# Mutating a nanobody against an M67 family peptidase

The starting design was a 114-residue nanobody (VHH), modelled against an M67 family peptidase from Thermoprotei. All structures and binding outcomes described here were computed, and none was measured.

Target sequence: MGIRKCRKPLKVKKEILNAILCEAKRNSIEICGLLFGTISKESFNVLSYALIRNVENSPISFKMDPREMFSEIIKHRNKSMDIVGLFHSHMTSVAPSTKDLYYMRLWNVPWLIVDRRGNFSAYIIENDELCLVETIVVE

Starting nanobody: QVQLVETGGGLVQPGGSLRLSCTASGFIFSDFIMTWYRQAPGKQRELVAVISPDGSYSNYTDSVRGRFTISRDNTKNMVYLQMNSLKPEDTAVYYCNVLTLRSWGQGTQVTVSS

Folding the sequences together gives this model.
Amino acid sequence: MGIRKCRKPLKVKKEILNAILCEAKRNSIEICGLLFGTISKESFNVLSYALIRNVENSPISFKMDPREMFSEIIKHRNKSMDIVGLFHSHMTSVAPSTKDLYYMRLWNVPWLIVDRRGNFSAYIIENDELCLVETIVVE
Amino acid sequence: QVQLVETGGGLVQPGGSLRLSCTASGFIFSDFIMTWYRQAPGKQRELVAVISPDGSYSNYTDSVRGRFTISRDNTKNMVYLQMNSLKPEDTAVYYCNVLTLRSWGQGTQVTVSS
Repeated sequence: MGIRKCRKPLKVKKEILNAILCEAKRNSIEICGLLFGTISKESFNVLSYALIRNVENSPISFKMDPREMFSEIIKHRNKSMDIVGLFHSHMTSVAPSTKDLYYMRLWNVPWLIVDRRGNFSAYIIENDELCLVETIVVE
Repeated sequence: QVQLVETGGGLVQPGGSLRLSCTASGFIFSDFIMTWYRQAPGKQRELVAVISPDGSYSNYTDSVRGRFTISRDNTKNMVYLQMNSLKPEDTAVYYCNVLTLRSWGQGTQVTVSS
């Protein structure tokens, strides 16, 4: 795989990652949501997450419910947390789809992709290039 | 390349109205939630309003609810903010955005002064 590795990792608590993996395993459609926390020079620090309803109801695509997105964004801003990433699930692979790549070009935060088997990988587009974001799981 | 250009700001008396416009290019506008933010001097940018991709859902921060209306025209790639009953505390530079875009436009200054 010729994907360049980005310098800034995604740091996520084990309990958050496990919760997301559990949700992906429980669902027959793609799940999606937001990762909240802080961004430093060293890392994207995930301190909270919000599962957002997938309005496409599809095993191969997702679209986040705008009402739930707005509610969660406001709630986390009131706690001094910003969006530091997005997540969604794929049924068979943790690589970004063509649709994922399109949306990733517009946003400056990592995308954590999980599958139903406990695999996960994170990506970001930097300088119009797909980069692998190291996911650091912390206790 | 993504571009967002805000216009329509100005000086207005308390109780007055302004309509802000944002022209978007460089992406498929109708796919995305659009937002308005504002930033007063010395303060952090704050979210003001959001509108869903098809325009069917919108929401506001409490300080502007009932006074401001967000709308969009997907045929023109535009999002609007109608601001009524303006107050001095609405004074800020207003920006449109798509959640966490890499860069912000220049914004448009709104000044509400007696």

Residues are numbered sequentially along each chain, without an antibody numbering scheme. Phe27, Ile28 and Phe32 of the nanobody's CDR1 loop lay against the target's Tyr102, Tyr103 and Leu106. CDR2 and nearby framework residues covered the helical surface from target Pro66 to Arg77, while Leu99 and Thr100 of CDR3 reached target Ile73, Ile83 and Trp107.

Each design was made from, and compared with, the baseline, meaning the best design so far. All mutations were in the nanobody.

## Design 1

Pro53Trp replaced a CDR2 proline that only grazed target Lys63 and Pro66. Predicted affinity rose, and this design became the baseline. The tryptophan packed against both residues and target Val55, probably because its broad ring spanned a gap that proline left open. The backbone of nanobody Val98 also gained a hydrogen bond to target Trp107.

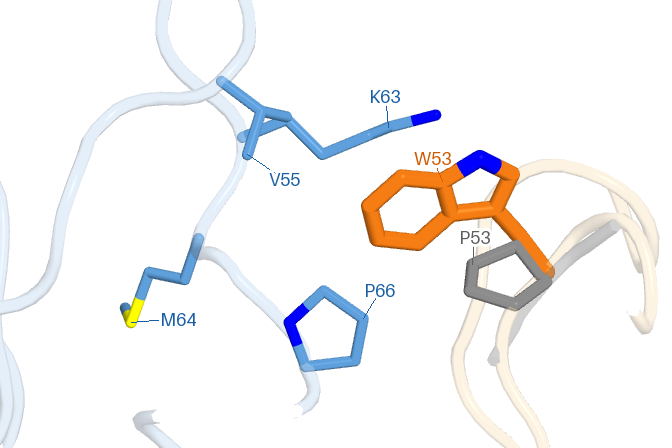
Pro53Trp beside target Val55, Lys63, Met64 and Pro66, with the old side chain gray, the new one orange and target residues blue. Dashes in these pictures mark polar contacts in a single prediction; the discussion ignores those that don't recur across predictions.

## Design 2

Tyr57Ser changed a CDR2 residue resting on target Pro66 and Arg67, and Arg102Lys a CDR3 residue resting on target Asn108. The result was a large predicted loss, and the baseline stayed. The complex could not be modelled reliably. Removing the tyrosine ring may have cost useful packing, but the two effects could not be separated.

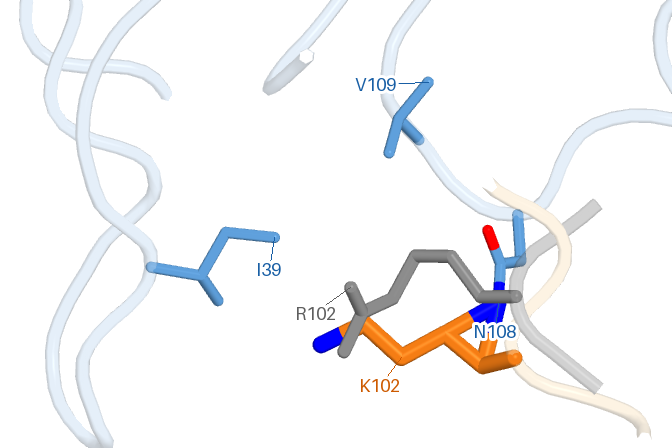
Arg102Lys with target Ile39, Asn108 and Val109.

## Design 3

Ile28Phe, Asp31Phe and Ser52Thr came together. Ile28 had packed on target Tyr102 and hydrogen-bonded to it through the backbone, Asp31 had brushed target Lys63 and Tyr103, and Ser52 had met target Pro66. This much poorer predicted binder was discarded. Its placement was uncertain, so crowding by the added bulk is only a possible explanation.

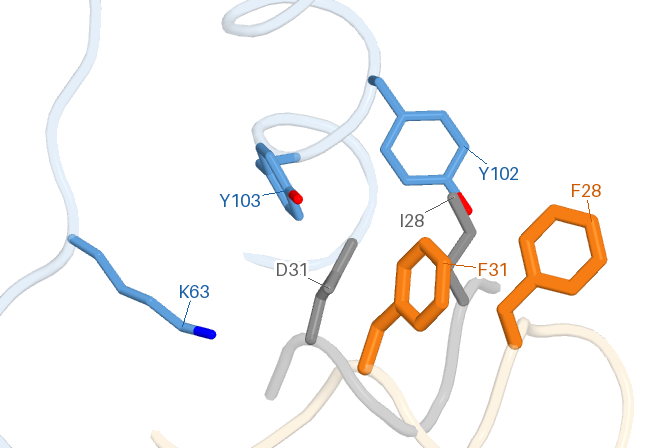
Asp31Phe and Ile28Phe with target Lys63, Tyr102 and Tyr103.

## Design 4

Tyr57Trp, Leu101Ile and Arg102Leu altered residues touching, respectively, the target's Pro66 and Arg67, its Leu106, and its Asn108. Predicted affinity was essentially unchanged, and the baseline remained. Trp57 extended to target Phe70 and Leu102 met target Leu106 and Trp107, but Ile101 made little contact and Thr100 left target Ile83. Gains and losses may have cancelled.

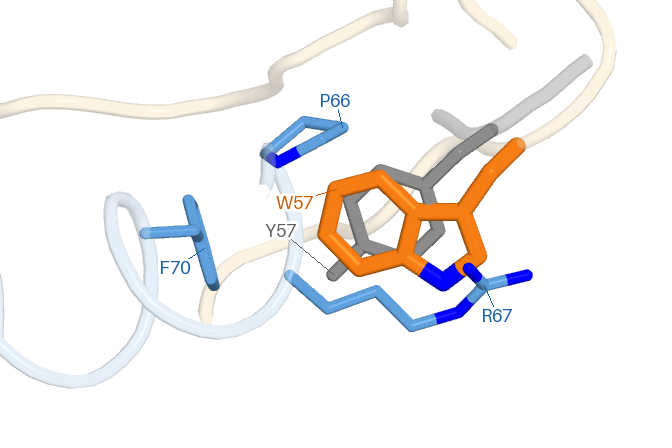
Tyr57Trp with target Pro66, Arg67 and Phe70.

## Design 5

Gly26Val, Phe27Tyr and Ser52Lys were combined. Gly26 had no lasting contact, Phe27 lay on target Leu106, and Ser52 on target Pro66. The combination was expected to hurt and was dropped. Val26 found no partner, Lys52 stayed on Pro66, and Tyr27 lay on target Tyr102 instead. The Val98 hydrogen bond and Thr100's packing on target Ile83 disappeared, which may explain the loss.

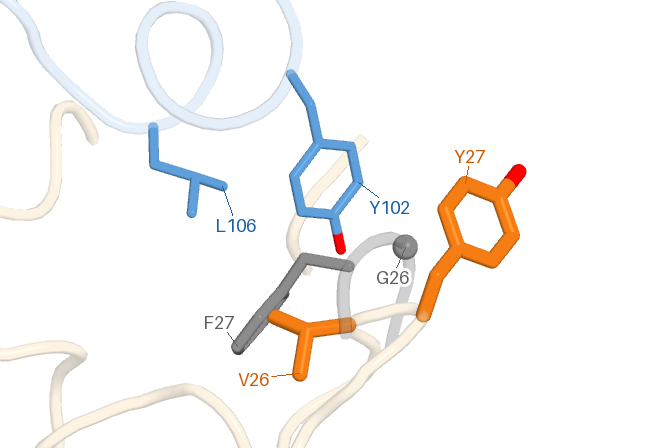
Phe27Tyr and Gly26Val with target Tyr102 and Leu106.

## Design 6

Asp31Leu replaced the aspartate at the edge of target Lys63 and Tyr103, and Leu101Asn a leucine on target Leu106. The pair gave a predicted gain and joined Trp53 in the new baseline. Leu31 packed on target Tyr102 and Tyr103, while Asn101 stayed against Leu106, although the Val98 hydrogen bond was lost. A nonpolar side chain plausibly suited those rings better than a carboxylate, but neither mutation was tested alone.

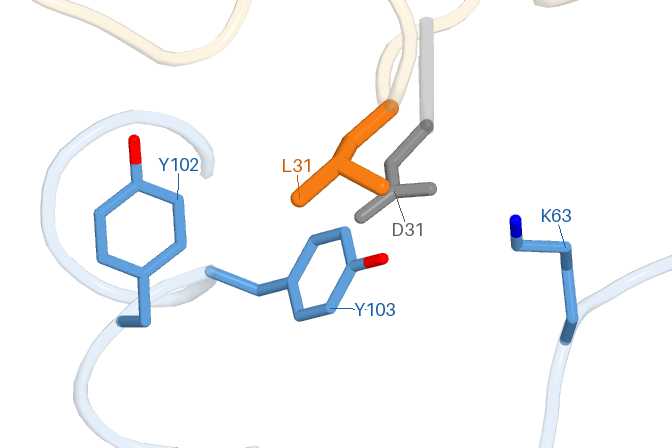
Asp31Leu with target Lys63, Tyr102 and Tyr103.

## Design 7

Phe27Val shrank a CDR1 side chain lying on target Leu106. Predicted affinity fell sharply, so phenylalanine was kept. Valine still reached Leu106, but neighbouring Ile28 lost both its packing and its hydrogen bond with target Tyr102. The ring had probably helped hold CDR1 in position.

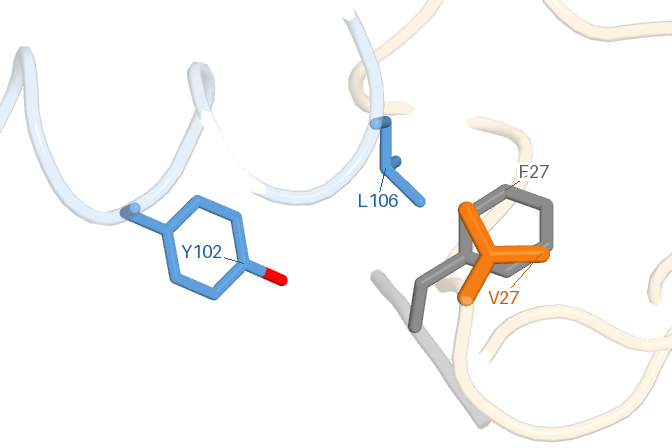
Phe27Val with target Tyr102 and Leu106.

## Design 8

Leu31Ile, Phe32Tyr and Asn101Leu were made together. Leu31 had touched target Tyr102 and Tyr103, Phe32 those two plus Leu106 and Trp107, and Asn101 just Leu106. A large predicted loss left the baseline in place. Positions 31 and 101 kept their partners, but Tyr32 retained only Leu106, and Ile28 lost its hydrogen bond. The added hydroxyl may have fitted poorly among the aromatic rings.

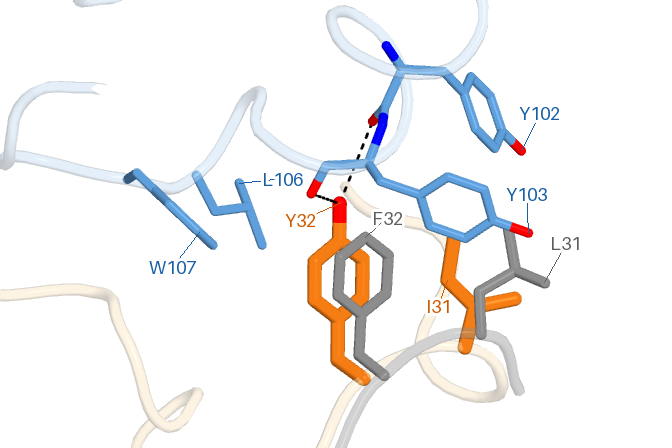
Phe32Tyr and Leu31Ile with target Tyr102, Tyr103, Leu106 and Trp107.

## Design 9

Ile28Thr, Phe32Arg and Trp53Pro replaced three well-engaged residues: Ile28 on target Tyr102, Phe32 in the aromatic patch around target Leu106, and Trp53 on target Val55, Lys63 and Pro66. This was a far better predicted binder, and it became the baseline.

The nanobody shifted on the target. Thr28 and Pro53 had no persistent partners, while Arg32 packed on target Leu106 and hydrogen-bonded to its backbone. Ile33 gained target Phe70, Leu47 gained target Ile74, and Gln44 formed a hydrogen bond to target Ser80. Arginine suits such a role, having a stem for packing and a tip that donates hydrogen bonds. The gain probably reflected the whole new arrangement and could not be assigned to one mutation.

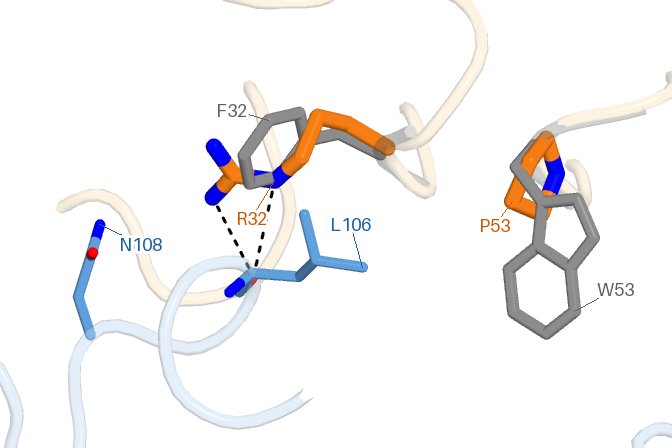
Phe32Arg and Trp53Pro with target Leu106 and Asn108, the old binder laid onto the new pose.

## Design 10

Leu99Phe enlarged a CDR3 residue nestled against target Ile73, Ile83 and Trp107. The mutation was expected to hurt badly and was not kept. Phenylalanine reached the same partners, but Gln44 and Arg45 lost their hydrogen bonds and Thr100 left target Ile83. The rigid ring probably pushed the neighbouring surfaces apart.

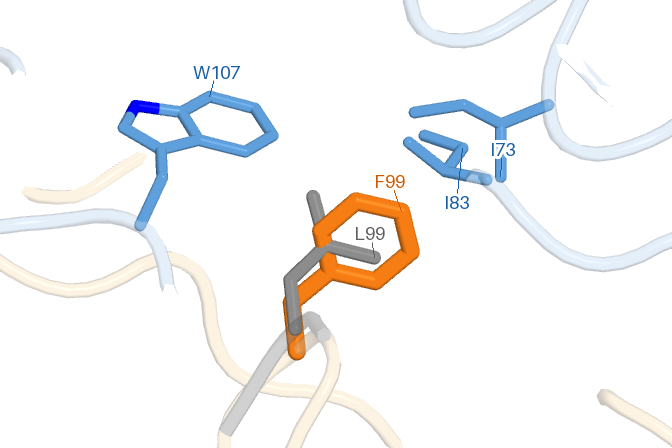
Leu99Phe with target Ile73, Ile83 and Trp107.

## Design 11

Thr100Arg replaced a CDR3 residue that packed on target Ile83, Trp107 and Val109 and hydrogen-bonded to the backbone of target Asn108. Predicted affinity fell steeply, and threonine stayed. No dependable binding arrangement emerged. A long, charged side chain probably could not fit a site suited to a compact one.

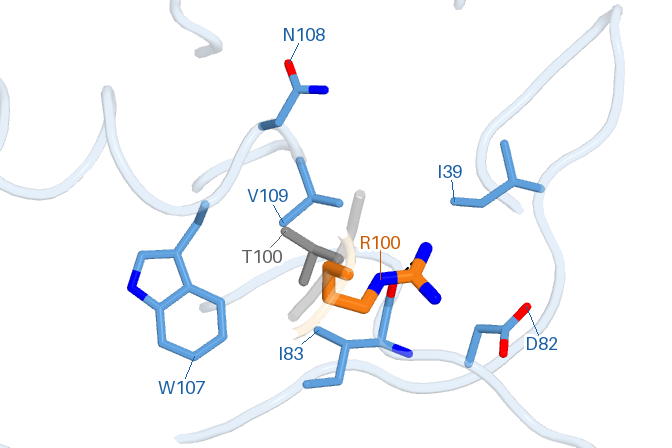
Thr100Arg with target Ile39, Asp82, Ile83, Trp107, Asn108 and Val109.

## Design 12

Leu31Phe and Ile33Tyr introduced rings where Leu31 had met target Leu106 and Ile33 had met target Phe70 and Trp107. The predicted loss was large, and both were discarded. Phe31 added target Tyr102, but Tyr33 traded its partners for target Met69, and Ser52 also left Phe70. Disrupted packing around Phe70 may have outweighed a new salt bridge between nanobody Arg102 and target Asp82.

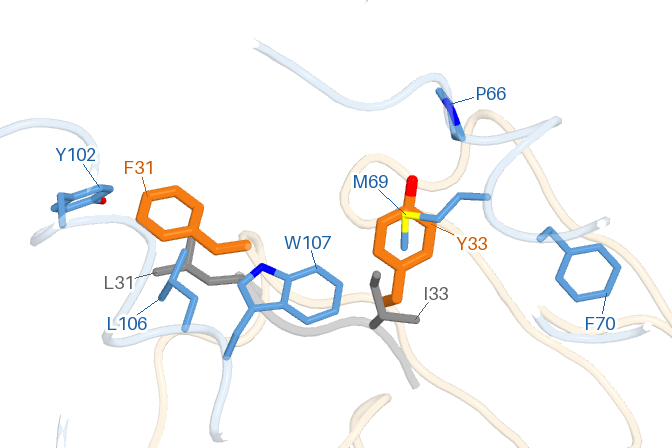
Ile33Tyr and Leu31Phe with target Pro66, Met69, Phe70, Tyr102, Leu106 and Trp107.

## Design 13

Asn59Leu, Thr100Val and Asn101Ser were combined. Asn59 had rested on target Phe70 and Ile74, Thr100 between target Ile83 and the Trp107–Val109 loop, and Asn101 lightly on target Asn108. The design was a much poorer predicted binder and was set aside. Leu59 kept only Phe70, Val100 merely skimmed target Arg77, and Ser101 had no stable contact. Valine has threonine's shape without its hydroxyl, suggesting that the polar group mattered, although the other mutations may have contributed.

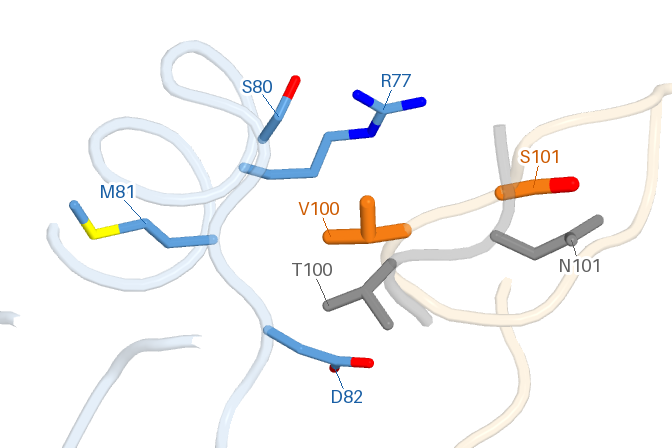
Thr100Val and Asn101Ser with target Arg77, Ser80, Met81 and Asp82, the old binder laid onto the new pose.

## Design 14

Arg32Lys changed the residue bonded to target Leu106, Ile51Val one that grazed target Phe70, and Thr100Pro the residue bonded to target Asn108. Predicted affinity fell a long way, and the baseline stood. Lys32 and Val51 preserved the old contacts. Pro100 kept only target Trp107, and Leu99 lost target Ile83 and Trp107. Proline, which constrains the backbone and cannot donate a hydrogen bond, was the likeliest cause.

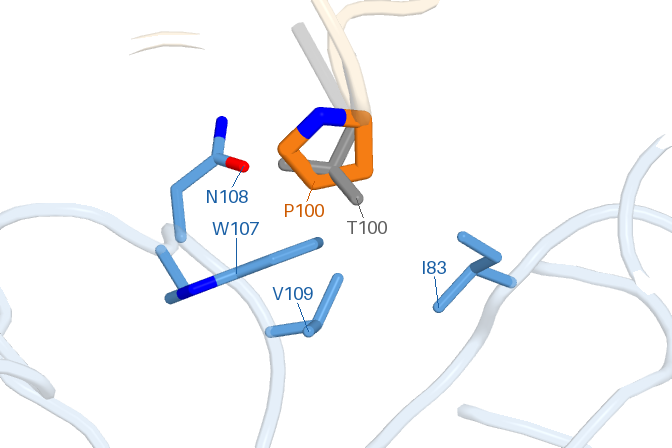
Thr100Pro with target Ile83, Trp107, Asn108 and Val109.

## Design 15

Leu31Asp and Arg32Phe restored starting residues at two positions touching target Leu106, while Ile33Leu altered the contact with target Phe70 and Trp107. Together they gave a large predicted loss and were not retained. The nanobody shifted again: Phe32 returned to the aromatic patch and Asp31 hydrogen-bonded to target Tyr102, but Leu33 only brushed target Pro66. Ser52 left target Phe70 and Asn59 left target Ile74, suggesting that the recovered CDR1 contacts did not repay the losses along the helix.

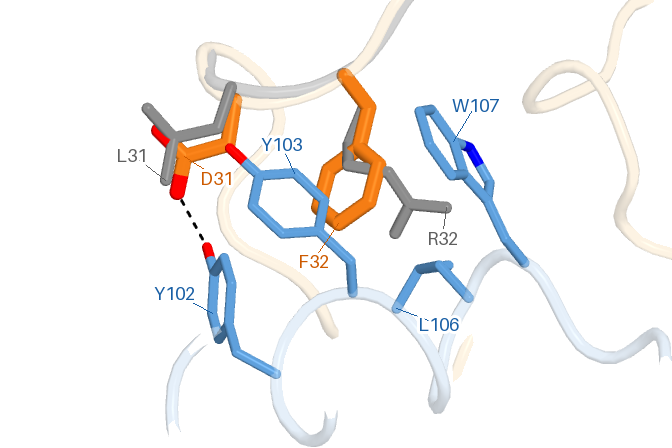
Arg32Phe and Leu31Asp with target Tyr102, Tyr103, Leu106 and Trp107, the old binder laid onto the new pose.

## The final design

Design 9 was the best overall, a far better predicted binder than the start, with a confidently modelled interface. It carried Ile28Thr, Asp31Leu, Phe32Arg and Leu101Asn, with position 53 back at proline.

Final sequence: QVQLVETGGGLVQPGGSLRLSCTASGFTFSLRIMTWYRQAPGKQRELVAVISPDGSYSNYTDSVRGRFTISRDNTKNMVYLQMNSLKPEDTAVYYCNVLTNRSWGQGTQVTVSS

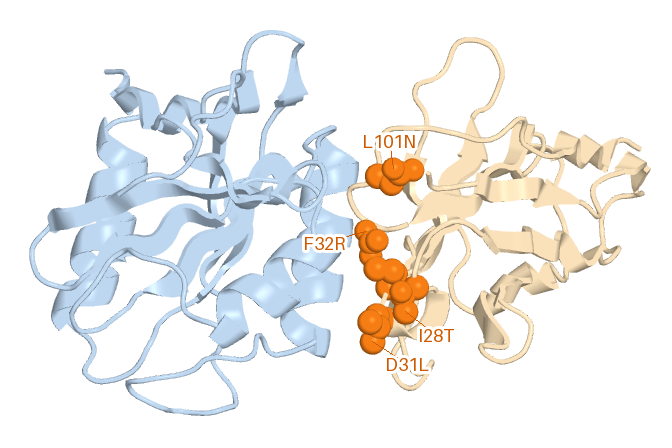
The final complex, with the target pale blue, the binder pale orange and side chains that differ from the start as orange spheres.

## What the target wants

The predictions favored compact CDR3 residues against target Ile83 and Trp107: leucine at nanobody position 99 and threonine at 100, the latter also hydrogen-bonding to the target's Asn108 backbone. In CDR1 they favored Leu31 on target Leu106, a long hydrogen-bond donor such as Arg32 at that residue's backbone, and branched, nonpolar Ile33 against target Phe70 and Trp107. Nanobody Leu47, Val50, Ser52, Asn59 and an aromatic residue at 57 covered the target helix, with Gln44 and Arg45 supplying hydrogen bonds at its end.

The clearest mutations to avoid were Leu99Phe, Thr100Arg and, at least in the earlier pose, Phe27Val. Other replacements of Thr100 or Ile33 also fared poorly, though only in combinations. Extra bulk was favored where there seemed to be room, as with Trp53 in the first pose, but not where it displaced neighbouring contacts.